# Shaping a nanobody against CutA

A lone tryptophan stands out among the tyrosines and glutamates of this site on CutA, a divalent-cation tolerance protein from Nitrosomonadaceae. All structures and binding outcomes here are computed predictions, not measurements.

Target: MSHDPIGNSCPIVSPMDPVIIMTNFPDRVSALALAKELVDQRLAACVNVLSECSSVYRWKNEIEHADEVPVLIKTLSQNYLQVESLVKRMHPYELPEIIAVRVVEGFPGYMQWITDETMPLPDKT

Starting nanobody: QVQLVETGGGLVQAGGSLRLSCATSGFTLSSNYLGWYRQAPGKERELVASINRSGDLIYADSVKGRFTISRDNAKNTISLEMNSLKPDDTAVYYCNIYDSSSFRGSNWGQGTQVTVSS

A model of the two together, with the target as the first chain:
């Protein structure tokens, strides 16, 4: 019985892996402004601005309540730091929520589309 | 107690200019996120311009090159200079401040009407 024809181990570490970056904005207007800028700069293929959610949290020893607008940012792992920088620049909060979740599986056509829409364009004329 | 009052709205012909002012009290402007938003009838309120906590200026694409946001810390005012006005700029304009006294300490004025006639 001969060797397995695909008998190497390949690390599953790729800057091209898709991620969903999650943040919460205080209002829909600011969330949509972020979404448009992310897509315009090709830092995201798609940004979902969701319906309001209720948030409960502690801040400076007080429990606070607020309605927030969740935002889901579809992009590549390699873009995280640039997305984080833009979100921090546009976010009204002193300590904005910015977290990333890896996409484990997805429809290949959609995944390719995320890659296509977040690759740099030629910057020369 | 904190307050924001917008002034400077009015009726102007297309191509004209207006300067909006937001008088603030109870805030330290230099350390907070500041913004101008607008809302036209039947539309959602949208960001026009902001000064982030680092002092960077951010503009909506629709107003880049025509509008300028500024602040005057000594007078506690936030301003929006609007040039080359278009009928599509017709809206109620609101100023806004986020401060750190509450995590989402969003503070809005009552708004000032801007009407751009053709």
């Amino acid at each position: 019985m001969s060797h397995d024809p695909i008998g190497n181990s390949c690390p599953i570490v790729s800057p091209m892996d898709p991620v969903i970056i999650m943040t919460n904005f205080p209002d829909r207007v600011s969330a949509l402004a972020l979404a448009k800028e992310l897509v315009d700069q090709r830092l995201a293929a798609c940004v979902n601005v969701l319906s309001e959610c209720s948030s409960v949290y502690r801040w400076k020893n007080e429990i606070e309540h607020a309605d927030e607008v969740p935002v889901l940012i579809k992009t590549l792992s390699q873009n995280y730091l640039q997305v984080e920088s833009l979100v921090k620049r546009m976010h009204p909060y002193e300590l904005p929520e910015i977290i990333a979740v890896r996409v484990v599986e997805g429809f290949p056509g959609y995944m390719q589309w995320i890659t296509d829409e977040t690759m740099p364009l030629p910057d020369k004329t | 107690q904190v307050q924001l009052v917008e002034t400077g709205g009015g009726l102007v012909q297309a191509g004209g200019s207006l300067r909006l002012s937001c008088a603030t009290s109870g805030f330290t402007l230099s350390s907070n996120y500041l913004g101008w938003y607008r809302q036209a009838p039947g539309k959602e309120r949208e960001l026009v311009a902001s000064i982030n906590r680092s002092g960077d200026l951010i503009y909506a694409d629709s107003v880049k090159g025509r509008f300028t946001i500024s602040r005057d810390n000594a007078k506690n005012t936030i301003s929006l200079e609007m040039n080359s006005l278009k009928p599509d700029d017709t809206a109620v304009y609101y100023c806004n401040i986020y401060d750190s006294s509450s995590f989402r300490g969003s503070n809005w004025g009552q708004g000032t009407q801007v009407t751009v006639s053709s």

Numbering runs sequentially along each chain, without an antibody scheme. Each round modifies the reference, the best nanobody so far.

## Round 1: Y33I + N52S + R53L

Problem: What follows from shrinking three side chains in CDR1 and CDR2?

Solution: Predicted affinity decreases. The binder's Tyr33, Asn52 and Arg53 hydrogen-bond to the target backbone at Met90, Arg89 and Pro92, respectively. The variant has no reliable pose, perhaps because isoleucine and leucine side chains cannot make such bonds.

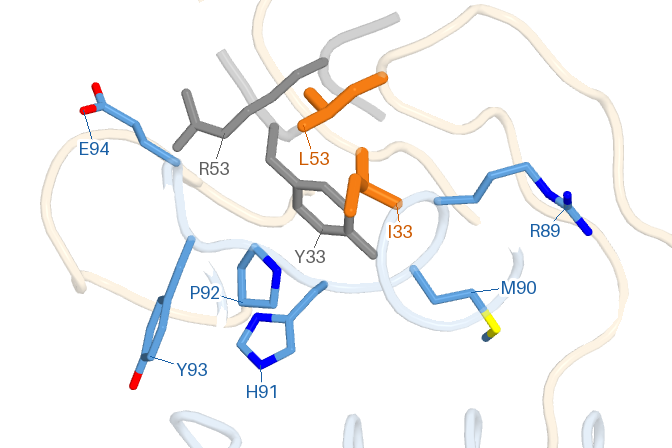
Y33I and R53L near target Met90, Pro92 and Glu94, with old side chains gray, new ones orange and target residues blue. Each close-up shows one of several predicted models, with close polar atoms joined by dashes; the text goes by what most predictions agree on, which may be fewer bonds.

## Round 2: N52E + F103K

Problem: How does an acid in CDR2 fare with a base in CDR3?

Solution: The pair is expected to hurt binding. It replaces an asparagine bonded to target Arg89 and a ring lying against target Tyr57, Trp59, Tyr93 and Leu95. With the new pose uncertain, neither replacement can be singled out.

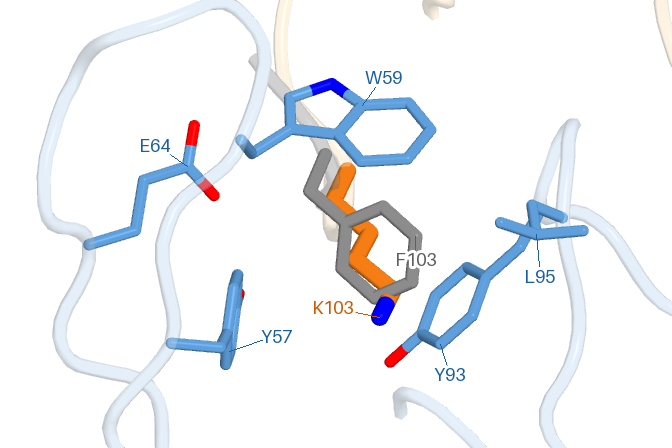
F103K beside target Tyr57, Trp59 and Tyr93.

## Round 3: Y33G + S102E

Problem: What if CDR1 loses a ring and CDR3 gains an acid?

Solution: This is predicted to impair binding, and no clear pose emerges. Glycine has no side chain to cover target Met90, His91 and Pro92, while glutamate might repel target Glu64, the serine's hydrogen-bond partner.

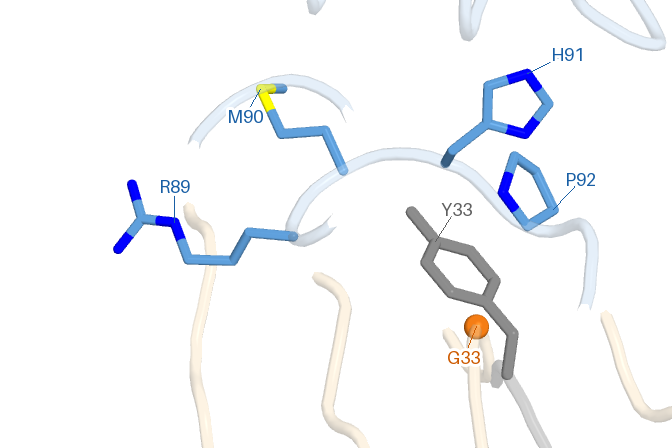
Y33G, overlaid on the earlier pose, near target Met90, His91 and Pro92.

## Round 4: S54D + D56N

Problem: Does moving a negative charge within CDR2 matter?

Solution: Predicted affinity increases greatly, and this becomes the reference. Where the binder's Ser54 has no steady partner, Asp54 forms a salt bridge with target Arg89, a plausible source of the gain. Binder Asp56 only grazes that arginine, and Asn56 makes no lasting contact. The pose also shifts, bringing framework Leu47 onto target Asp27, Val29 and Ser30 and separating binder Asp61 from the like-charged target Glu37.

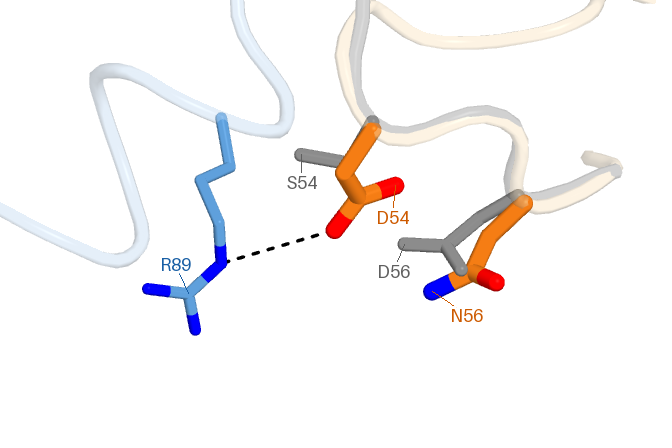
S54D and D56N near target Arg89, with the old binder overlaid on the new pose.

## Round 5: I58V + S100R + F103L

Problem: What comes of trimming two hydrophobic residues and adding a CDR3 arginine?

Solution: Predicted affinity decreases. The binder's Arg100 gains a salt bridge to target Glu94, but Leu103 keeps only target Tyr57, losing Trp59 and Leu95. In a shifted pose, binder position 58 moves from target Ala33 to Arg89, and framework Leu47 loses its recent contacts. The rearrangement may outweigh the new bridge.

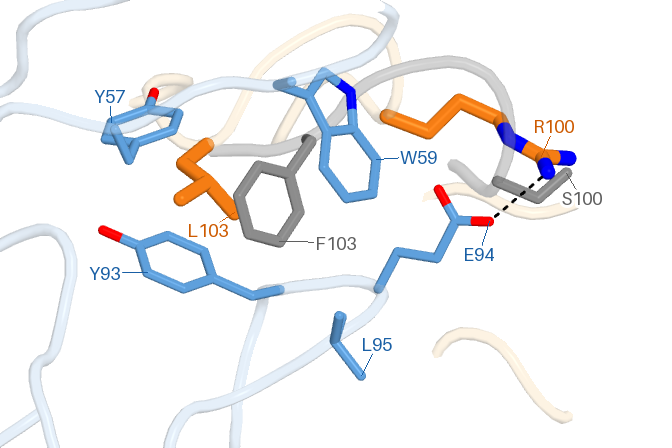
F103L and S100R near target Tyr57, Trp59 and Glu94.

## Round 6: N52Q + R104H

Problem: How do a longer CDR2 amide and a CDR3 histidine perform?

Solution: They are expected to hurt binding badly. The binder's Gln52 rests on target Met90, which asparagine only brushes. Binder His104 keeps the arginine's packing partners but trades its salt bridge with target Glu68 for hydrogen bonds to Glu68 and Tyr57. A mostly neutral histidine may suit this acidic spot less well.

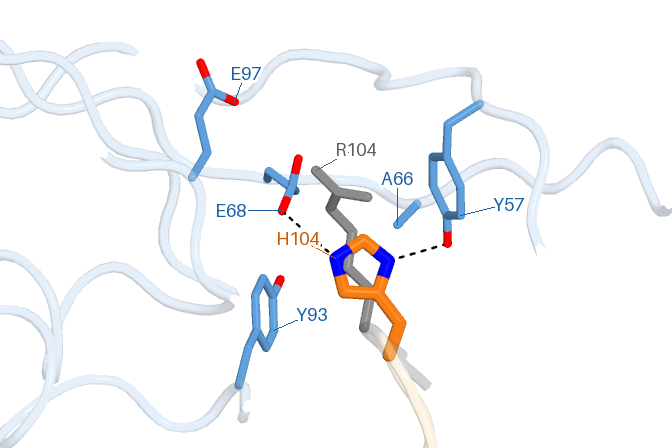
R104H among target Tyr57, Ala66, Glu68 and Tyr93.

## Round 7: N52K + F103Y

Problem: What do a CDR2 lysine and an extra CDR3 hydroxyl bring?

Solution: Predicted affinity decreases sharply. The binder's Tyr103 adds a hydrogen bond to the backbone of target Leu95, and Lys52 adds one to that of target Arg89. However, the lysine puts positive charge beside that arginine, and binder Asp54 loses its salt bridge, possibly costing more than the new bonds return.

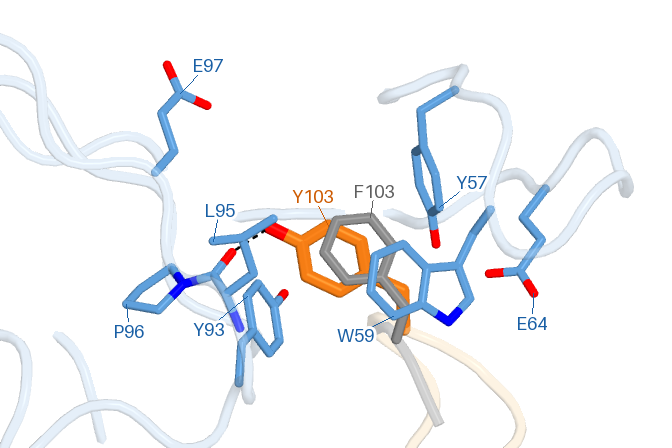
F103Y beside target Tyr57, Trp59 and Leu95.

## Round 8: Y33T + N52D + I58V

Problem: What happens with threonine in CDR1 and aspartate and valine in CDR2?

Solution: The combination is predicted to impair binding severely. The original side chains lie against target His91, Pro92 and Ala33 and skim Arg89 and Met90. Losing the aromatic ring may matter, but there is no dependable pose to judge from.

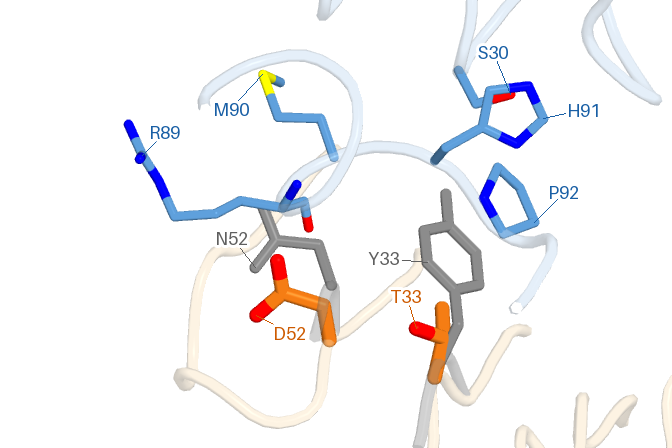
Y33T and N52D, overlaid on the earlier pose, near target Arg89 through Pro92.

## Round 9: Y33W + I58V + S100R

Problem: How does a larger CDR1 ring combine with two replacements from round 5?

Solution: The trio is expected to help binding and is carried forward. The binder's Trp33 keeps target His91 and Pro92, and Val58 keeps target Ala33. Where serine hardly reaches target Glu94, binder Arg100 forms a salt bridge with it, lies against target Trp59 and makes backbone hydrogen bonds to both. Since I58V and S100R also appear in a losing variant, their value may depend on their companions.

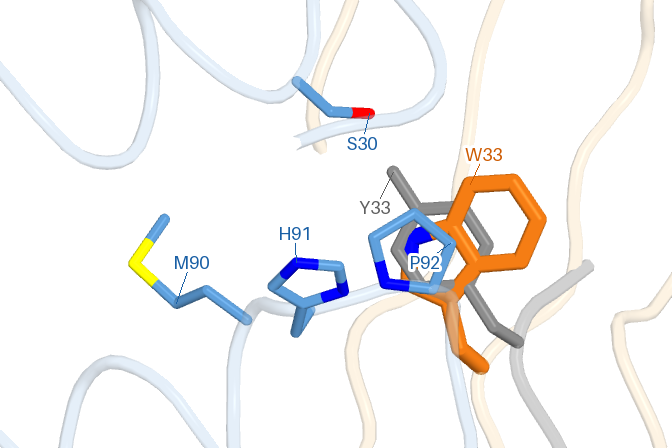
Y33W beside target His91 and Pro92.

## Round 10: Y98W + R104K

Problem: What is the effect of two conservative CDR3 replacements?

Solution: Predicted affinity decreases steeply. The binder's Trp98 retains target Pro26, Pro92 and Tyr93, and Lys104 retains the bridge to target Glu68 while leaving Ala66, so local contacts explain little. The cost may lie elsewhere, as binder Arg53 loses hydrogen bonds to the target backbone at Arg89 and His91.

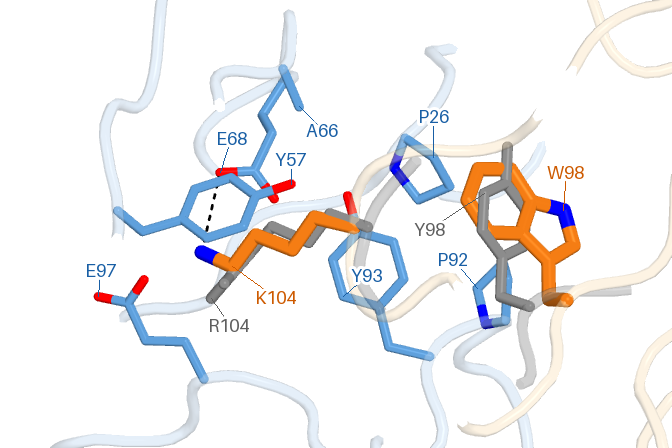
R104K and Y98W near target Pro26, Glu68 and Tyr93.

## Round 11: N56S + F103I

Problem: What if CDR2 takes a serine and a CDR3 ring becomes a branched chain?

Solution: This is predicted to improve binding, and both replacements join the reference. Binder position 56 has no steady contact before or after. The binder's Ile103 keeps target Tyr57 but gives up Trp59 and Leu95, so the contacts do not explain the gain.

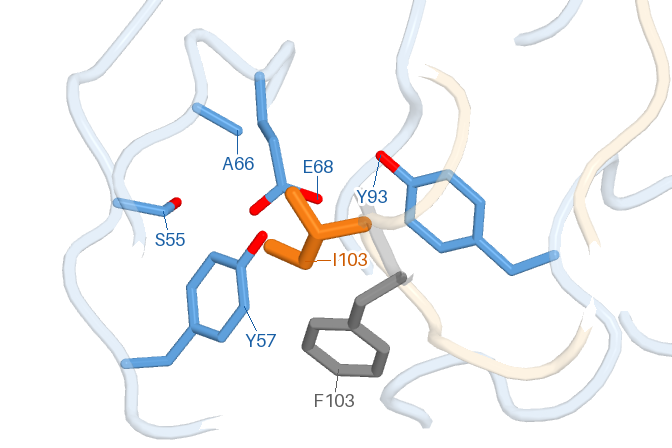
F103I near target Tyr57 and Tyr93, with the old binder overlaid on the new pose.

## Round 12: R100H + S102W

Problem: How does CDR3 respond to two new rings?

Solution: Predicted affinity decreases. Like the arginine in the current reference, binder His100 only skims target Trp59 and Glu94. Binder position 102 moves from target Tyr93 to Trp59. Less positive charge near the glutamate, or more bulk in the loop, could be responsible.

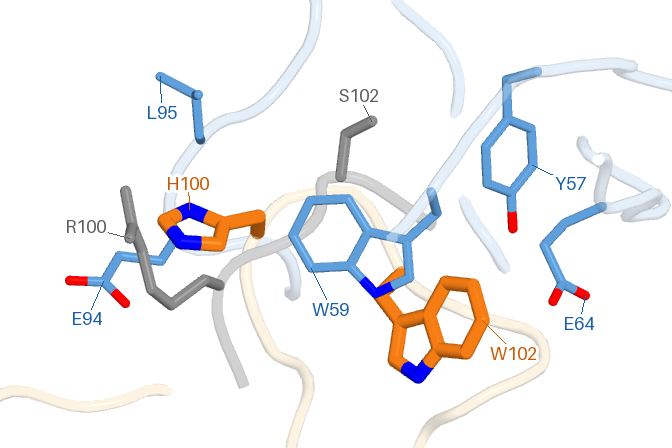
S102W and R100H near target Trp59 and Glu94, with the old binder overlaid on the new pose.

## Round 13: D54E + R104K

Problem: Does side-chain shape matter when charges stay the same?

Solution: These replacements are expected to hurt binding greatly. The binder's Glu54 still touches target Arg89 but forms no salt bridge, suggesting that the shorter acid fits better. Binder Lys104 bridges to target Glu68, whereas the arginine in this reference merely brushes target Trp59 and Glu64, yet that does not rescue the pair.

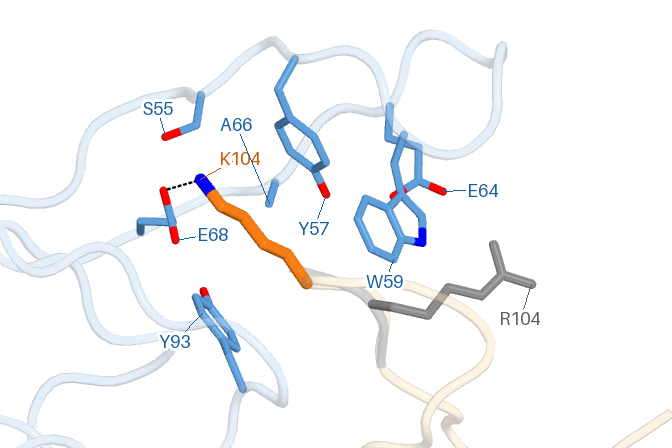
R104K among target Tyr57, Glu68 and Tyr93.

## Round 14: W33F + R100N + I103R

Problem: What follows from shrinking the CDR1 ring and relocating a CDR3 arginine?

Solution: A large decrease in predicted affinity follows. The binder's Phe33 keeps target Pro92 but loses His91. Binder Asn100 exchanges light contacts for a backbone hydrogen bond to target Lys60, and Arg103 reaches beyond target Tyr57 to Trp59, Tyr93 and a salt bridge with Glu68. Given these additions, the contacts leave the drop largely unexplained.

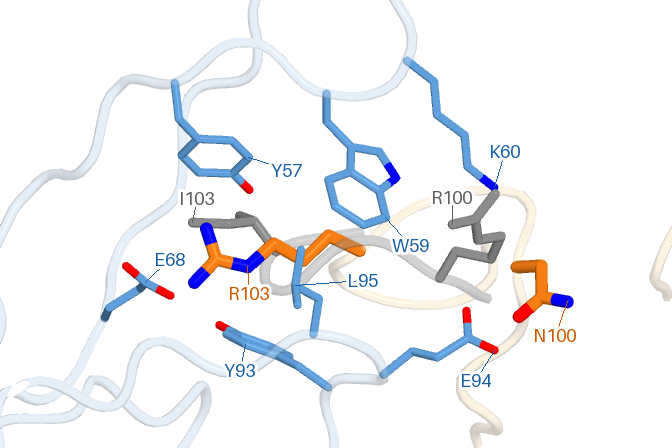
I103R and R100N near target Trp59, Lys60 and Glu68.

## Round 15: S102G + I103K

Problem: How do neighboring glycine and lysine residues fare in CDR3?

Solution: Predicted affinity increases, and both are kept. The binder's Gly102 trades serine's contact with target Tyr93 for a backbone hydrogen bond to Trp59, while binder position 103 moves from target Tyr57 to Glu64. Framework Tyr37 also gains a hydrogen bond to target Asp27. Glycine's flexibility may let the lysine approach an acidic partner, which could account for the contrast with round 2.

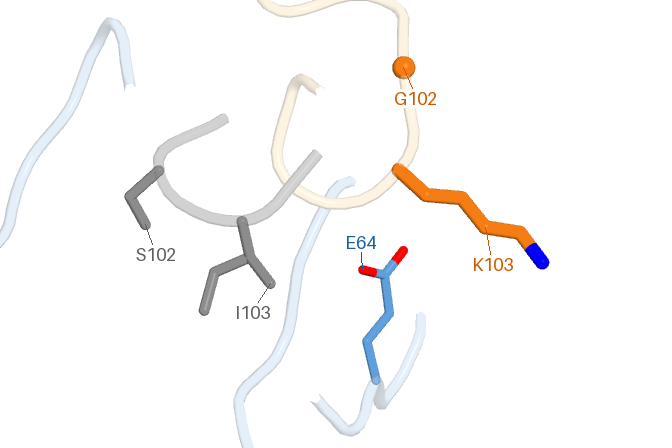
I103K and S102G near target Glu64, with the old binder overlaid on the new pose.

## Round 16: R53N + G102V + R104P

Problem: What happens when two arginines and the new glycine are replaced?

Solution: The change is predicted to impair binding heavily, leaving no trustworthy pose. In the reference, binder Arg53 bonds to the target backbone at Arg89, His91, Pro92 and Tyr93, while binder Arg104 bridges to target Glu68. The replacements lack that reach and charge, and valine and proline probably restrict CDR3.

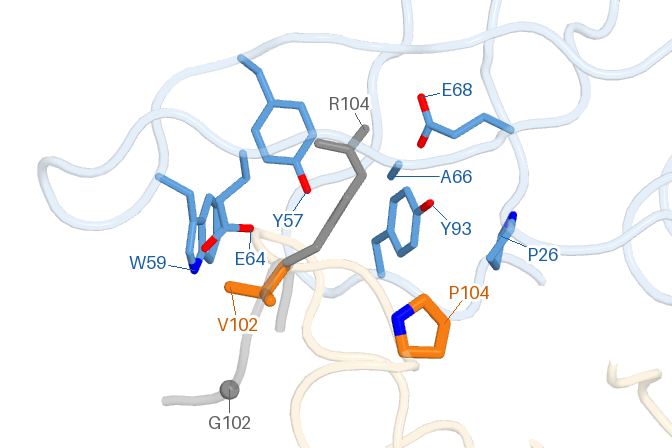
R104P and G102V, overlaid on the earlier pose, near target Trp59, Glu68 and Tyr93.

## Round 17: R53M + D99Y

Problem: What comes of removing one charge each from CDR2 and CDR3?

Solution: Predicted affinity decreases sharply, and the binder cannot be placed with confidence. Its Asp99 only grazes target Glu94, so the likelier cause is methionine's inability to reproduce arginine's side-chain bonds to the target backbone, although neither replacement is tested alone.

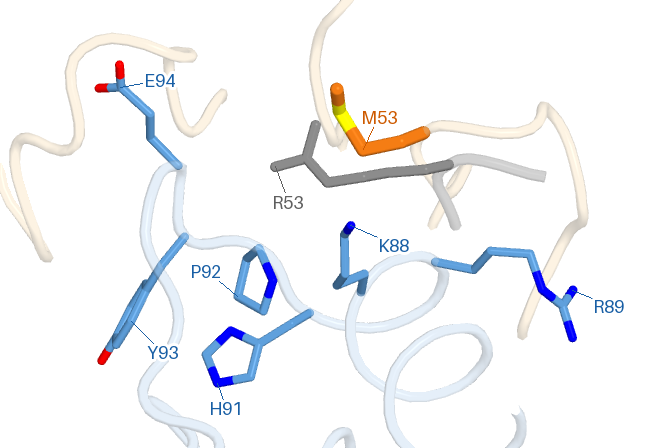
R53M near target Arg89, His91, Pro92 and Tyr93.

## Round 18: Y59E + R104H

Problem: How does the CDR3 histidine fare alongside a CDR2 glutamate?

Solution: The pair is expected to hurt binding severely. Binder position 59 scarcely meets target Val29 either way. The binder's His104 has no stable contact, giving up arginine's packing against target Tyr57, Ala66 and Tyr93 and its bridge to Glu68, which plausibly explains the loss.

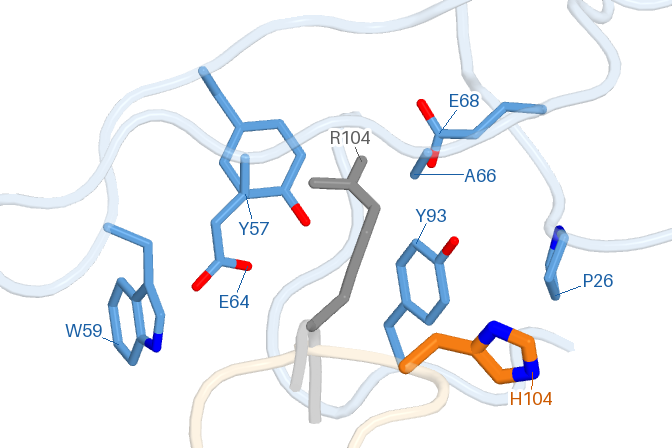
R104H near target Tyr57, Ala66, Glu68 and Tyr93.

## Y33W + S54D + D56S + I58V + S100R + S102G + F103K

The best design is that of round 15, which builds on rounds 4, 9 and 11. Its predicted affinity is far above the starting nanobody's, and its interface is modelled with confidence.

Final nanobody: QVQLVETGGGLVQAGGSLRLSCATSGFTLSSNWLGWYRQAPGKERELVASINRDGSLVYADSVKGRFTISRDNAKNTISLEMNSLKPDDTAVYYCNIYDRSGKRGSNWGQGTQVTVSS

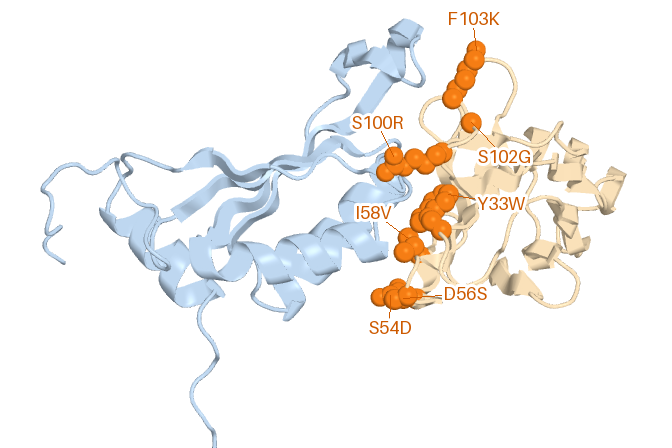
The final complex, with the target pale blue, the binder pale orange and side chains that differ from the start as orange spheres.

The predictions favor a binder that holds two patches. Along target Arg89 to Glu94, they favor binder Arg53 for backbone hydrogen bonds, the short acid Asp54 opposite the target arginine, and a large aromatic residue at binder position 33 over target Pro92. Around target Tyr57, Trp59, Glu64 and Glu68, they favor a positive CDR3, with Arg104 combining packing and a salt bridge, Arg100 lying against the tryptophan, and flexible Gly102 beside Lys103. Framework Tyr37 and Leu47 add support at target Asp27.

The predictions disfavor smaller side chains at binder position 33 and replacements of binder Asn52, Arg53 or Arg104, even by similar residues. Because every round combines replacements, these preferences remain inferences, and extra contacts alone do not guarantee higher predicted affinity.